User: The target is L-threonylcarbamoyladenylate synthase from the Bacteroidota/Chlorobiota group.

Target sequence: MNEDIKKAKATLIAGGIICYPTDTIWGLGCDATNPEAVEKLFKIKKRDTSKSMLILLNDIGRVPSYIEEMPDVAYDLFETATSPLTLILPNAKNLAPNLIADDGSIAVRIIDHPWCNKLLQQFKKPIVSTSANFSGDSTAKIYDDISEQILSHCDYVAEYDRDNIISGKSSSIIKLGTGGEVEIIRE

Starting minibinder: MTLEEFKEKSPKYYEKWMKYGYGNLDVAAEISQEAYKDPDVSEEVKRFVVILILQLYQAIQEKESV

Modelled complex:
């Protein structure tokens, strides 16, 4: 695991694309503060504007570095959630501009996964997450289901969990406004 | 906050939640939007309704994933 994390971190620093496991699916990621890396990731997905991307953090305390005026209820929601939760939060900052939505929002998830937590702890910046598939294709819960074409676009592919079947549920998605307005995002 | 405190502080939205919102995610979201715009609703009650929506949303997803 340590060497795997070192290679993934070096790839992120170099502006590269990683393929990696989460608690819900195998994902593609890059440095969320690097616009050129984000652009590469959008091009891989081809249907770029139709597939939401989120940022991963390992600690709720880090979210205010990337969200101006964090809605108070967001803390309650992250702490109360019993299964994976993504919040679309307003007034994104300190992120690649091409990652931020037209209304200034960004999707944020606090991940709890051994490999992801260790990478985020060492990289100390948010990592973009999107599914490891072309737009319109099925997500991969098993490493072997990731298409060779997807893997060929990655500068590093994590070694962790390649023999595992990911069992986590799809993330709930809630969009919050600046005053605590709530919108449930049903795909 | 507890459901008892919710009932005490906002009987109108408590009744709407218990009668229409519980078990129906679309209606729950509408109740939240109404409460958000209501000047008589405290911030504490607004936050509690959002927490209830999360609990309902994830409970529905749990049921559907079986």
């Amino acid at each position: 695991m340590n060497e795997d994390i070192k290679k993934a971190k070096a790839t992120l620093i170099a502006g590269g694309i990683i393929c990696y496991p989460t608690d819900t699916i195998w994902g593609l990621g890059c440095d969320a503060t690097n616009p050129e890396a984000v652009e590469k990731l959008f091009k891989i997905k081809k249907r770029d504007t139709s597939k939401s991307m989120l940022i991963l953090l390992n600690d709720i305390g880090r979210v205010p570095s990337y969200i101006e005026e964090m809605p108070d209820v967001a803390y309650d929601l992250f702490e109360t959630a019993t299964s994976p939760l993504t919040l679309i939060l307003p007034n994104a900052k300190n992120l690649a501009p091409n990652l931020i939505a037209d209304d200034g929002s960004i999707a944020v998830r606090i991940i709890d996964h051994p490999w992801c937590n260790k990478l985020l702890q060492q990289f100390k910046k948010p990592i973009v997450s999107t599914s490891a598939n072309f737009s319109g294709d099925s997500t991969a819960k098993i490493y072997d289901d990731i298409s060779e074409q997807i893997l060929s676009h990655c500068d590093y592919v994590a070694e962790y969990d390649r023999d595992n079947i990911i069992s986590g549920k799809s993330s709930s998605i809630i969009k919050l406004g600046t005053g605590g307005e709530v919108e449930i995002i049903r795909e | 906050m507890t459901l008892e405190e919710f009932k005490e502080k906002s009987p109108k939205y408590y009744e709407k939640w218990m009668k229409y919102g519980y078990g129906n995610l679309d209606v729950a979201a509408e109740i939240s939007q109404e409460a958000y715009k209501d000047p008589d609703v405290s911030e504490e009650v607004k936050r509690f309704v959002v927490i209830l929506i999360l609990q309902l949303y994830q409970a529905i997803q749990e049921k559907e994933s079986v």

Every structure and binding effect discussed here is computed, not measured.

What do the binder mutations A29W and I51Y do?

Model: Computed binding goes down sharply. In the starting binder, A29 on helix 3 has no lasting contact with the target, while I51 on helix 4 rests against target D76. With both replaced by large aromatics, the binder cannot be placed reliably. Crowding is a plausible cause, though the two effects cannot be separated. The starting design remains the baseline.

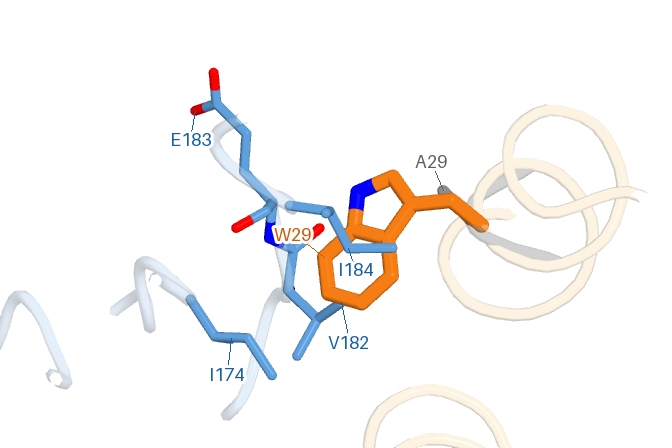
A29W is overlaid on the earlier pose, with the old side chain gray, the new one orange, and target I174, V182, E183 and I184 blue. Only one of the repeated predictions is pictured each time, with dashes for its possible hydrogen bonds; the text counts only contacts that most of the models share.

User: What about L25R with L54I?

Model: This pair is predicted to diminish binding greatly and is dropped. Binder L25 on helix 3 touches target I184, and L54 on helix 4 nestles among target L77, T80, A81, L85 and I174. The variant has no dependable binding geometry. A charge beside I184, or a branch nearer the backbone at position 54, could spoil these largely hydrophobic fits.

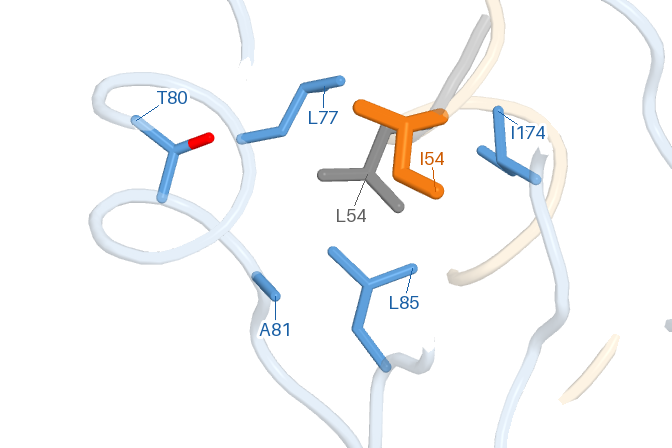
L54I is shown with target L77, T80, A81, L85 and I174.

User: And E62R on its own?

Model: Computed binding is about unchanged, so the baseline stays. On helix 4, E62 forms a salt bridge with target K169. Arginine gives that up and hydrogen-bonds to target T82, while binder Q33 gains a hydrogen bond to the backbone of target V182. The gains may offset the loss.

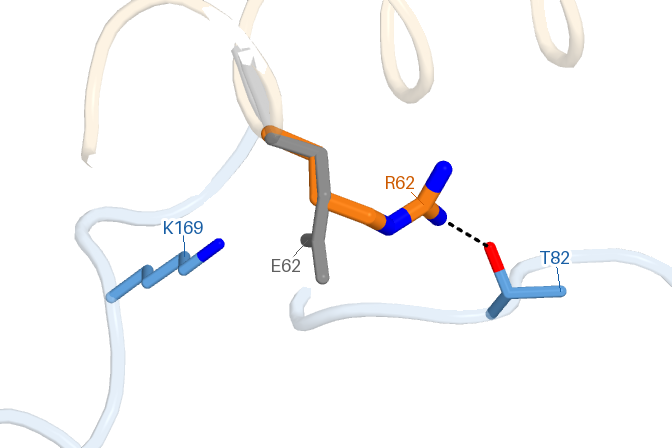
E62R is shown with target T82 and K169.

User: The next step pairs Q33F with E62D. How does it fare?

Model: It is computed to be favorable and becomes the baseline. Q33 on helix 3 only grazes target V182, whereas F33 lies against target E181. The shorter D62 keeps the salt bridge to target K169 but no longer packs against it, and binder R47 gains contact with target D72. The ring's broad surface may improve packing, but neither mutation can be credited alone.

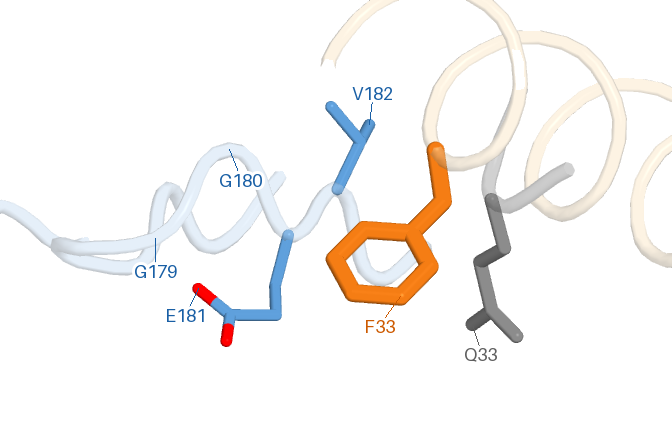
Q33F is shown with target G179, G180, E181 and V182.

User: What happens with L25E and Q61H?

Model: They are expected to hurt considerably and are not kept. E25 retains contact with target I184 and R186 and adds a salt bridge to the latter. On helix 4, H61 still touches target S172, but its hydrogen bond moves from there to target S170. Binder Q58 loses its hydrogen bond to the target T82 side chain, R47 leaves target D72, and D62 trades its salt bridge for other contacts with target S83 and K169. Rearranging this polar network may cost more than the new bonds return.

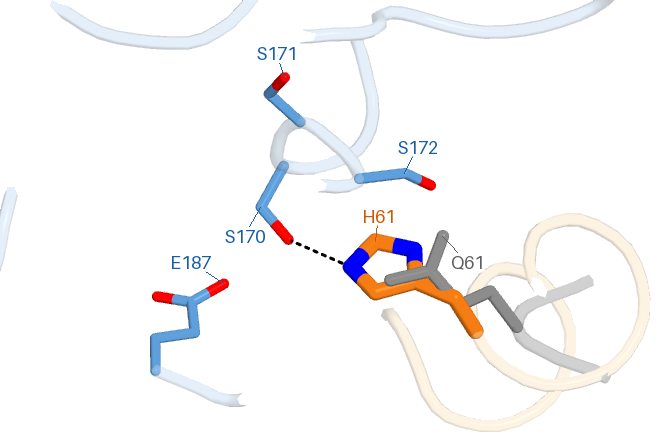
Q61H is shown with target S170, S171, S172 and E187.

User: How about Q58H with Q61L?

Model: Computed binding falls steeply, and the baseline holds. Q58 on helix 4 hydrogen-bonds to the backbone and side chains of target T82 and S83, and both glutamines bond to target S172. The variant yields no trustworthy pose. Leucine's side chain cannot hydrogen-bond, and histidine's ring probably cannot reproduce the reach of glutamine's amide.

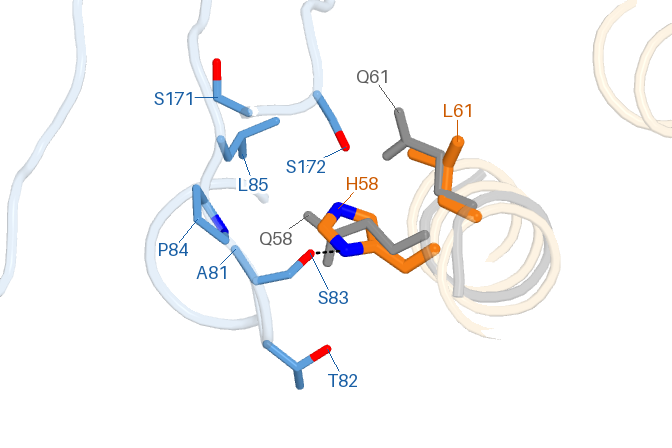
Q58H and Q61L are shown with target residues including T82, S83 and S172.

User: And A29L with Q58H?

Model: That combination is computed to be strongly unfavorable and is discarded. In the baseline, A29 just brushes target V182, while Q58 bonds to the target loop at T82 and S83. The variant's placement is too uncertain to read new contacts, and either mutation could be responsible.

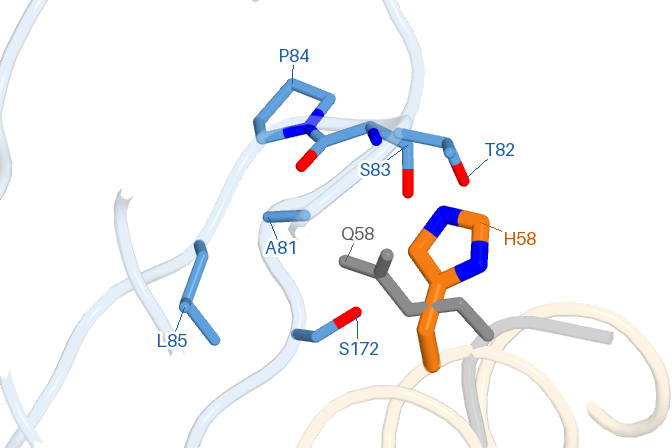
Q58H is overlaid on the earlier pose near target A81, T82, S83 and S172.

User: What comes of L54R?

Model: It is expected to hurt severely, so the baseline keeps leucine. L54 sits in a mostly nonpolar pocket formed by target L77, T80, A81, L85 and I174. With arginine there, no clear arrangement of the complex emerges, probably because a long, charged side chain is costly to bury among those residues.

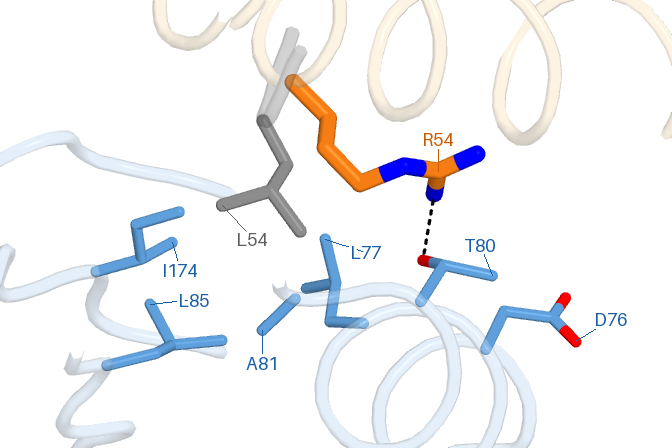
L54R is shown with target D76, L77, T80, A81, L85 and I174.

User: What does S65E do?

Model: It is predicted to be roughly neutral, so S65 stays. Near the end of helix 4, serine hardly reaches target K169. Glutamate packs against that lysine but forms no salt bridge, and this peripheral contact seems to add little.

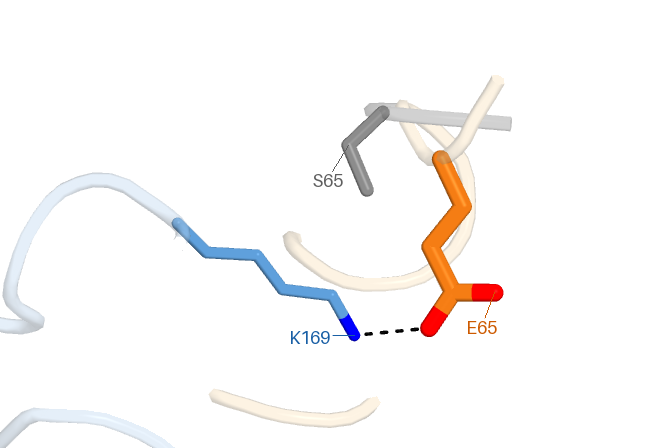
S65E is shown with target K169.

User: What about A29L alone?

Model: Computed binding drops a long way, and alanine is retained. Where A29 skims target V182, leucine presses on V182 and I184, and the binder shifts. Its F33 moves from target E181 to V73, L176 and V182, its L25 loses target I184, and its Y36 loses target G179. Position 29 apparently needs to be small for helix 3 to seat, which also fits the earlier steps with tryptophan or leucine there.

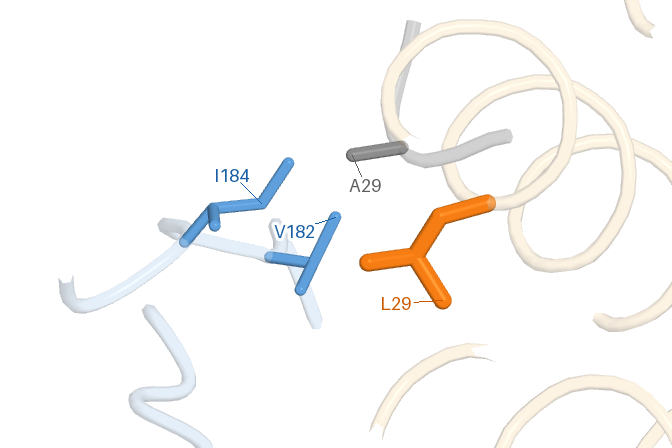
A29L is shown with target V182 and I184.

User: How do K37R and V50L fare together?

Model: They are predicted to diminish binding markedly, leaving the baseline in place. Position 37 on helix 3 makes no stable target contact as either lysine or arginine. On helix 4, V50 fits against target V73, L77 and V182, whereas L50 keeps only V73 and V182.

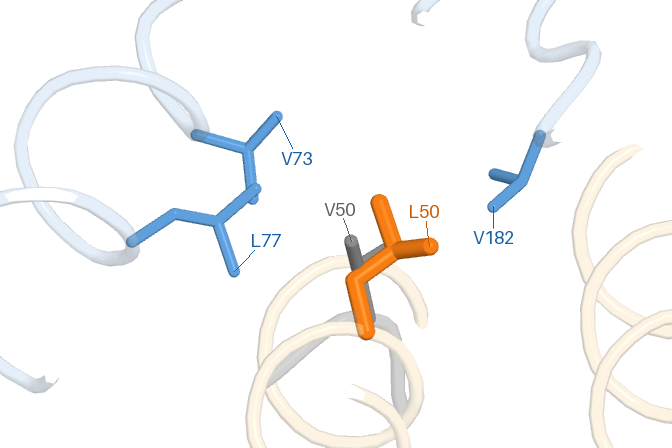
V50L is shown with target V73, L77 and V182.

User: And V50L without K37R?

Model: It is expected to hurt, though less than the pair, and is not adopted. Leucine again loses target L77, suggesting that this hydrophobic patch suits valine's compact shape. The contacts do not explain the further predicted loss with K37R.

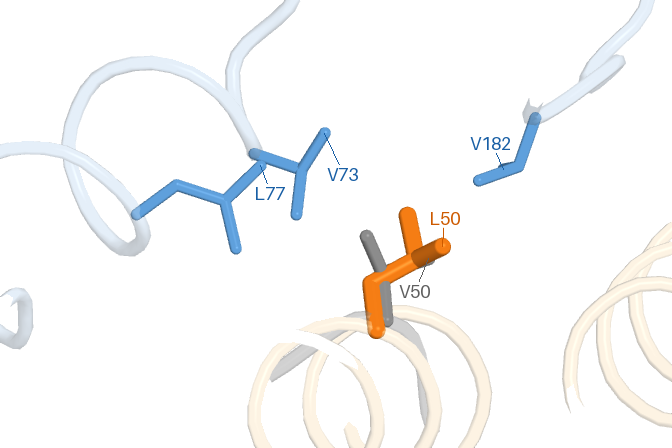
V50L is shown beside target V73, L77 and V182.

User: What follows from I51V?

Model: Computed binding goes up, and V51 joins F33 and D62 in the baseline. I51 leans on target D76, while the smaller valine contacts target T80, as binder Q55 now does too. Trimming the side chain may let helix 4 settle better against the target helix.

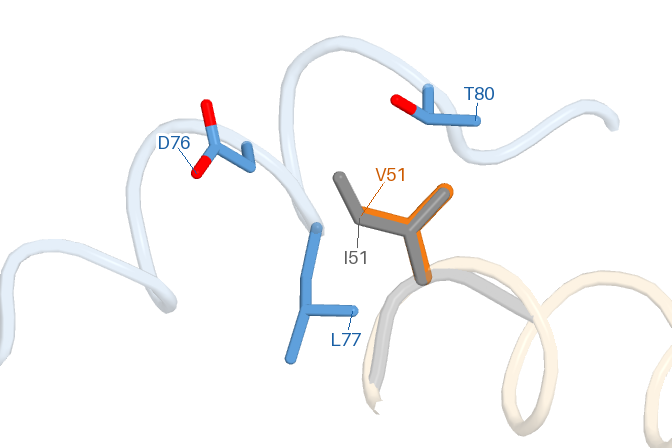
I51V is shown with target D76, L77 and T80.

User: What about E43Y with Q58H?

Model: This step is computed to be very unfavorable and is set aside. E43 on helix 4 has no persistent target contact, whereas Q58 links target T82, S83 and S172. No reliable pose emerges. Losing the glutamine is the likelier cause, although it is not isolated.

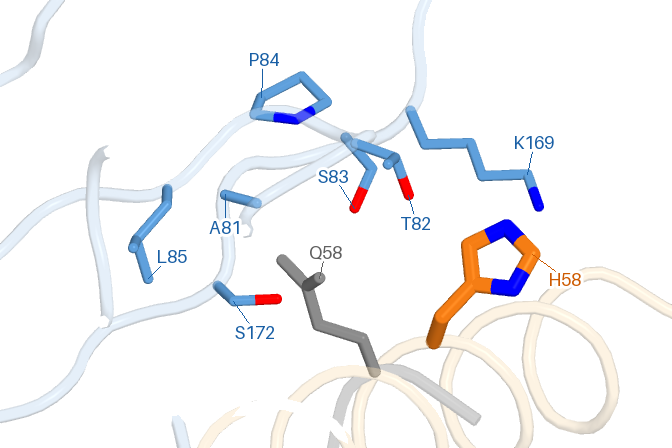
Q58H is shown with target residues including T82, S83, K169 and S172.

User: And V50L with Q58H?

Model: Computed binding goes down heavily, so the baseline stands. The mutations alter both the hydrophobic contact with target V73, L77 and V182 and the polar link to target T82, S83 and S172, and the binder's position becomes uncertain. V50L alone has a milder predicted cost, suggesting that Q58H adds to it.

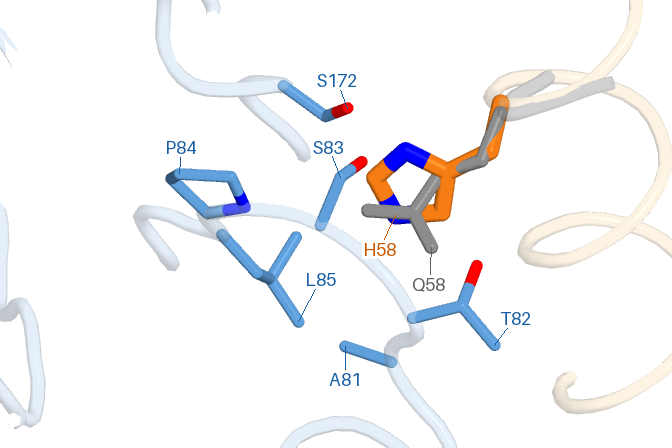
Q58H is overlaid on the earlier pose beside target A81, T82, S83 and S172.

User: Which design comes out best overall?

Model: The one carrying Q33F, I51V and E62D, which has a confidently modelled interface and is predicted to bind far better than the start.

Final sequence: MTLEEFKEKSPKYYEKWMKYGYGNLDVAAEISFEAYKDPDVSEEVKRFVVVLILQLYQAIQDKESV

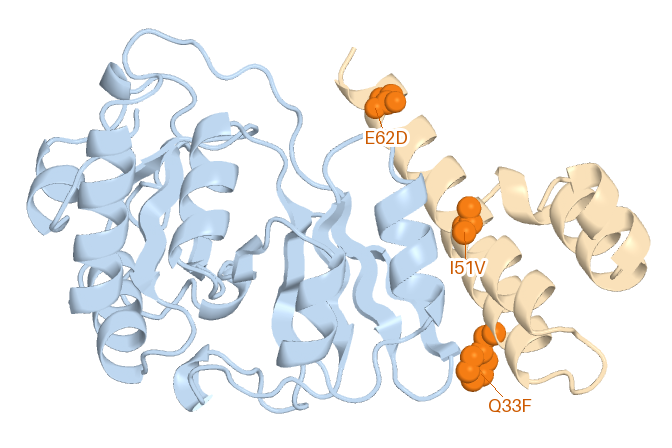
The final complex has the target in pale blue and the binder in pale orange, with the side chains from Q33F, I51V and E62D as orange spheres.

User: What does this target want from a binder?

Model: The predictions favor a closely fitted hydrophobic face on binder helix 4, with valines at 50 and 51, I53 against target V182 and I184, and L54 among target L77, L85 and I174. Binder Y57 lies against target I174 and I184 and hydrogen-bonds to the backbone of target I173 and I185.

Polar contacts flank that face. Binder Q58 bonds to target T82, S83 and S172, Q61 also bonds to S172, and R47 and D62 form salt bridges with target D76 and K169, respectively. On helix 3, L25 covers target I184, while F33 and Y36 lie along target G179 to E181.

The predictions argue against bulk at 29, leucine at 50 and arginine at 54. They also disfavor every variant that replaces Q58 or Q61, though those mutations appear only in pairs.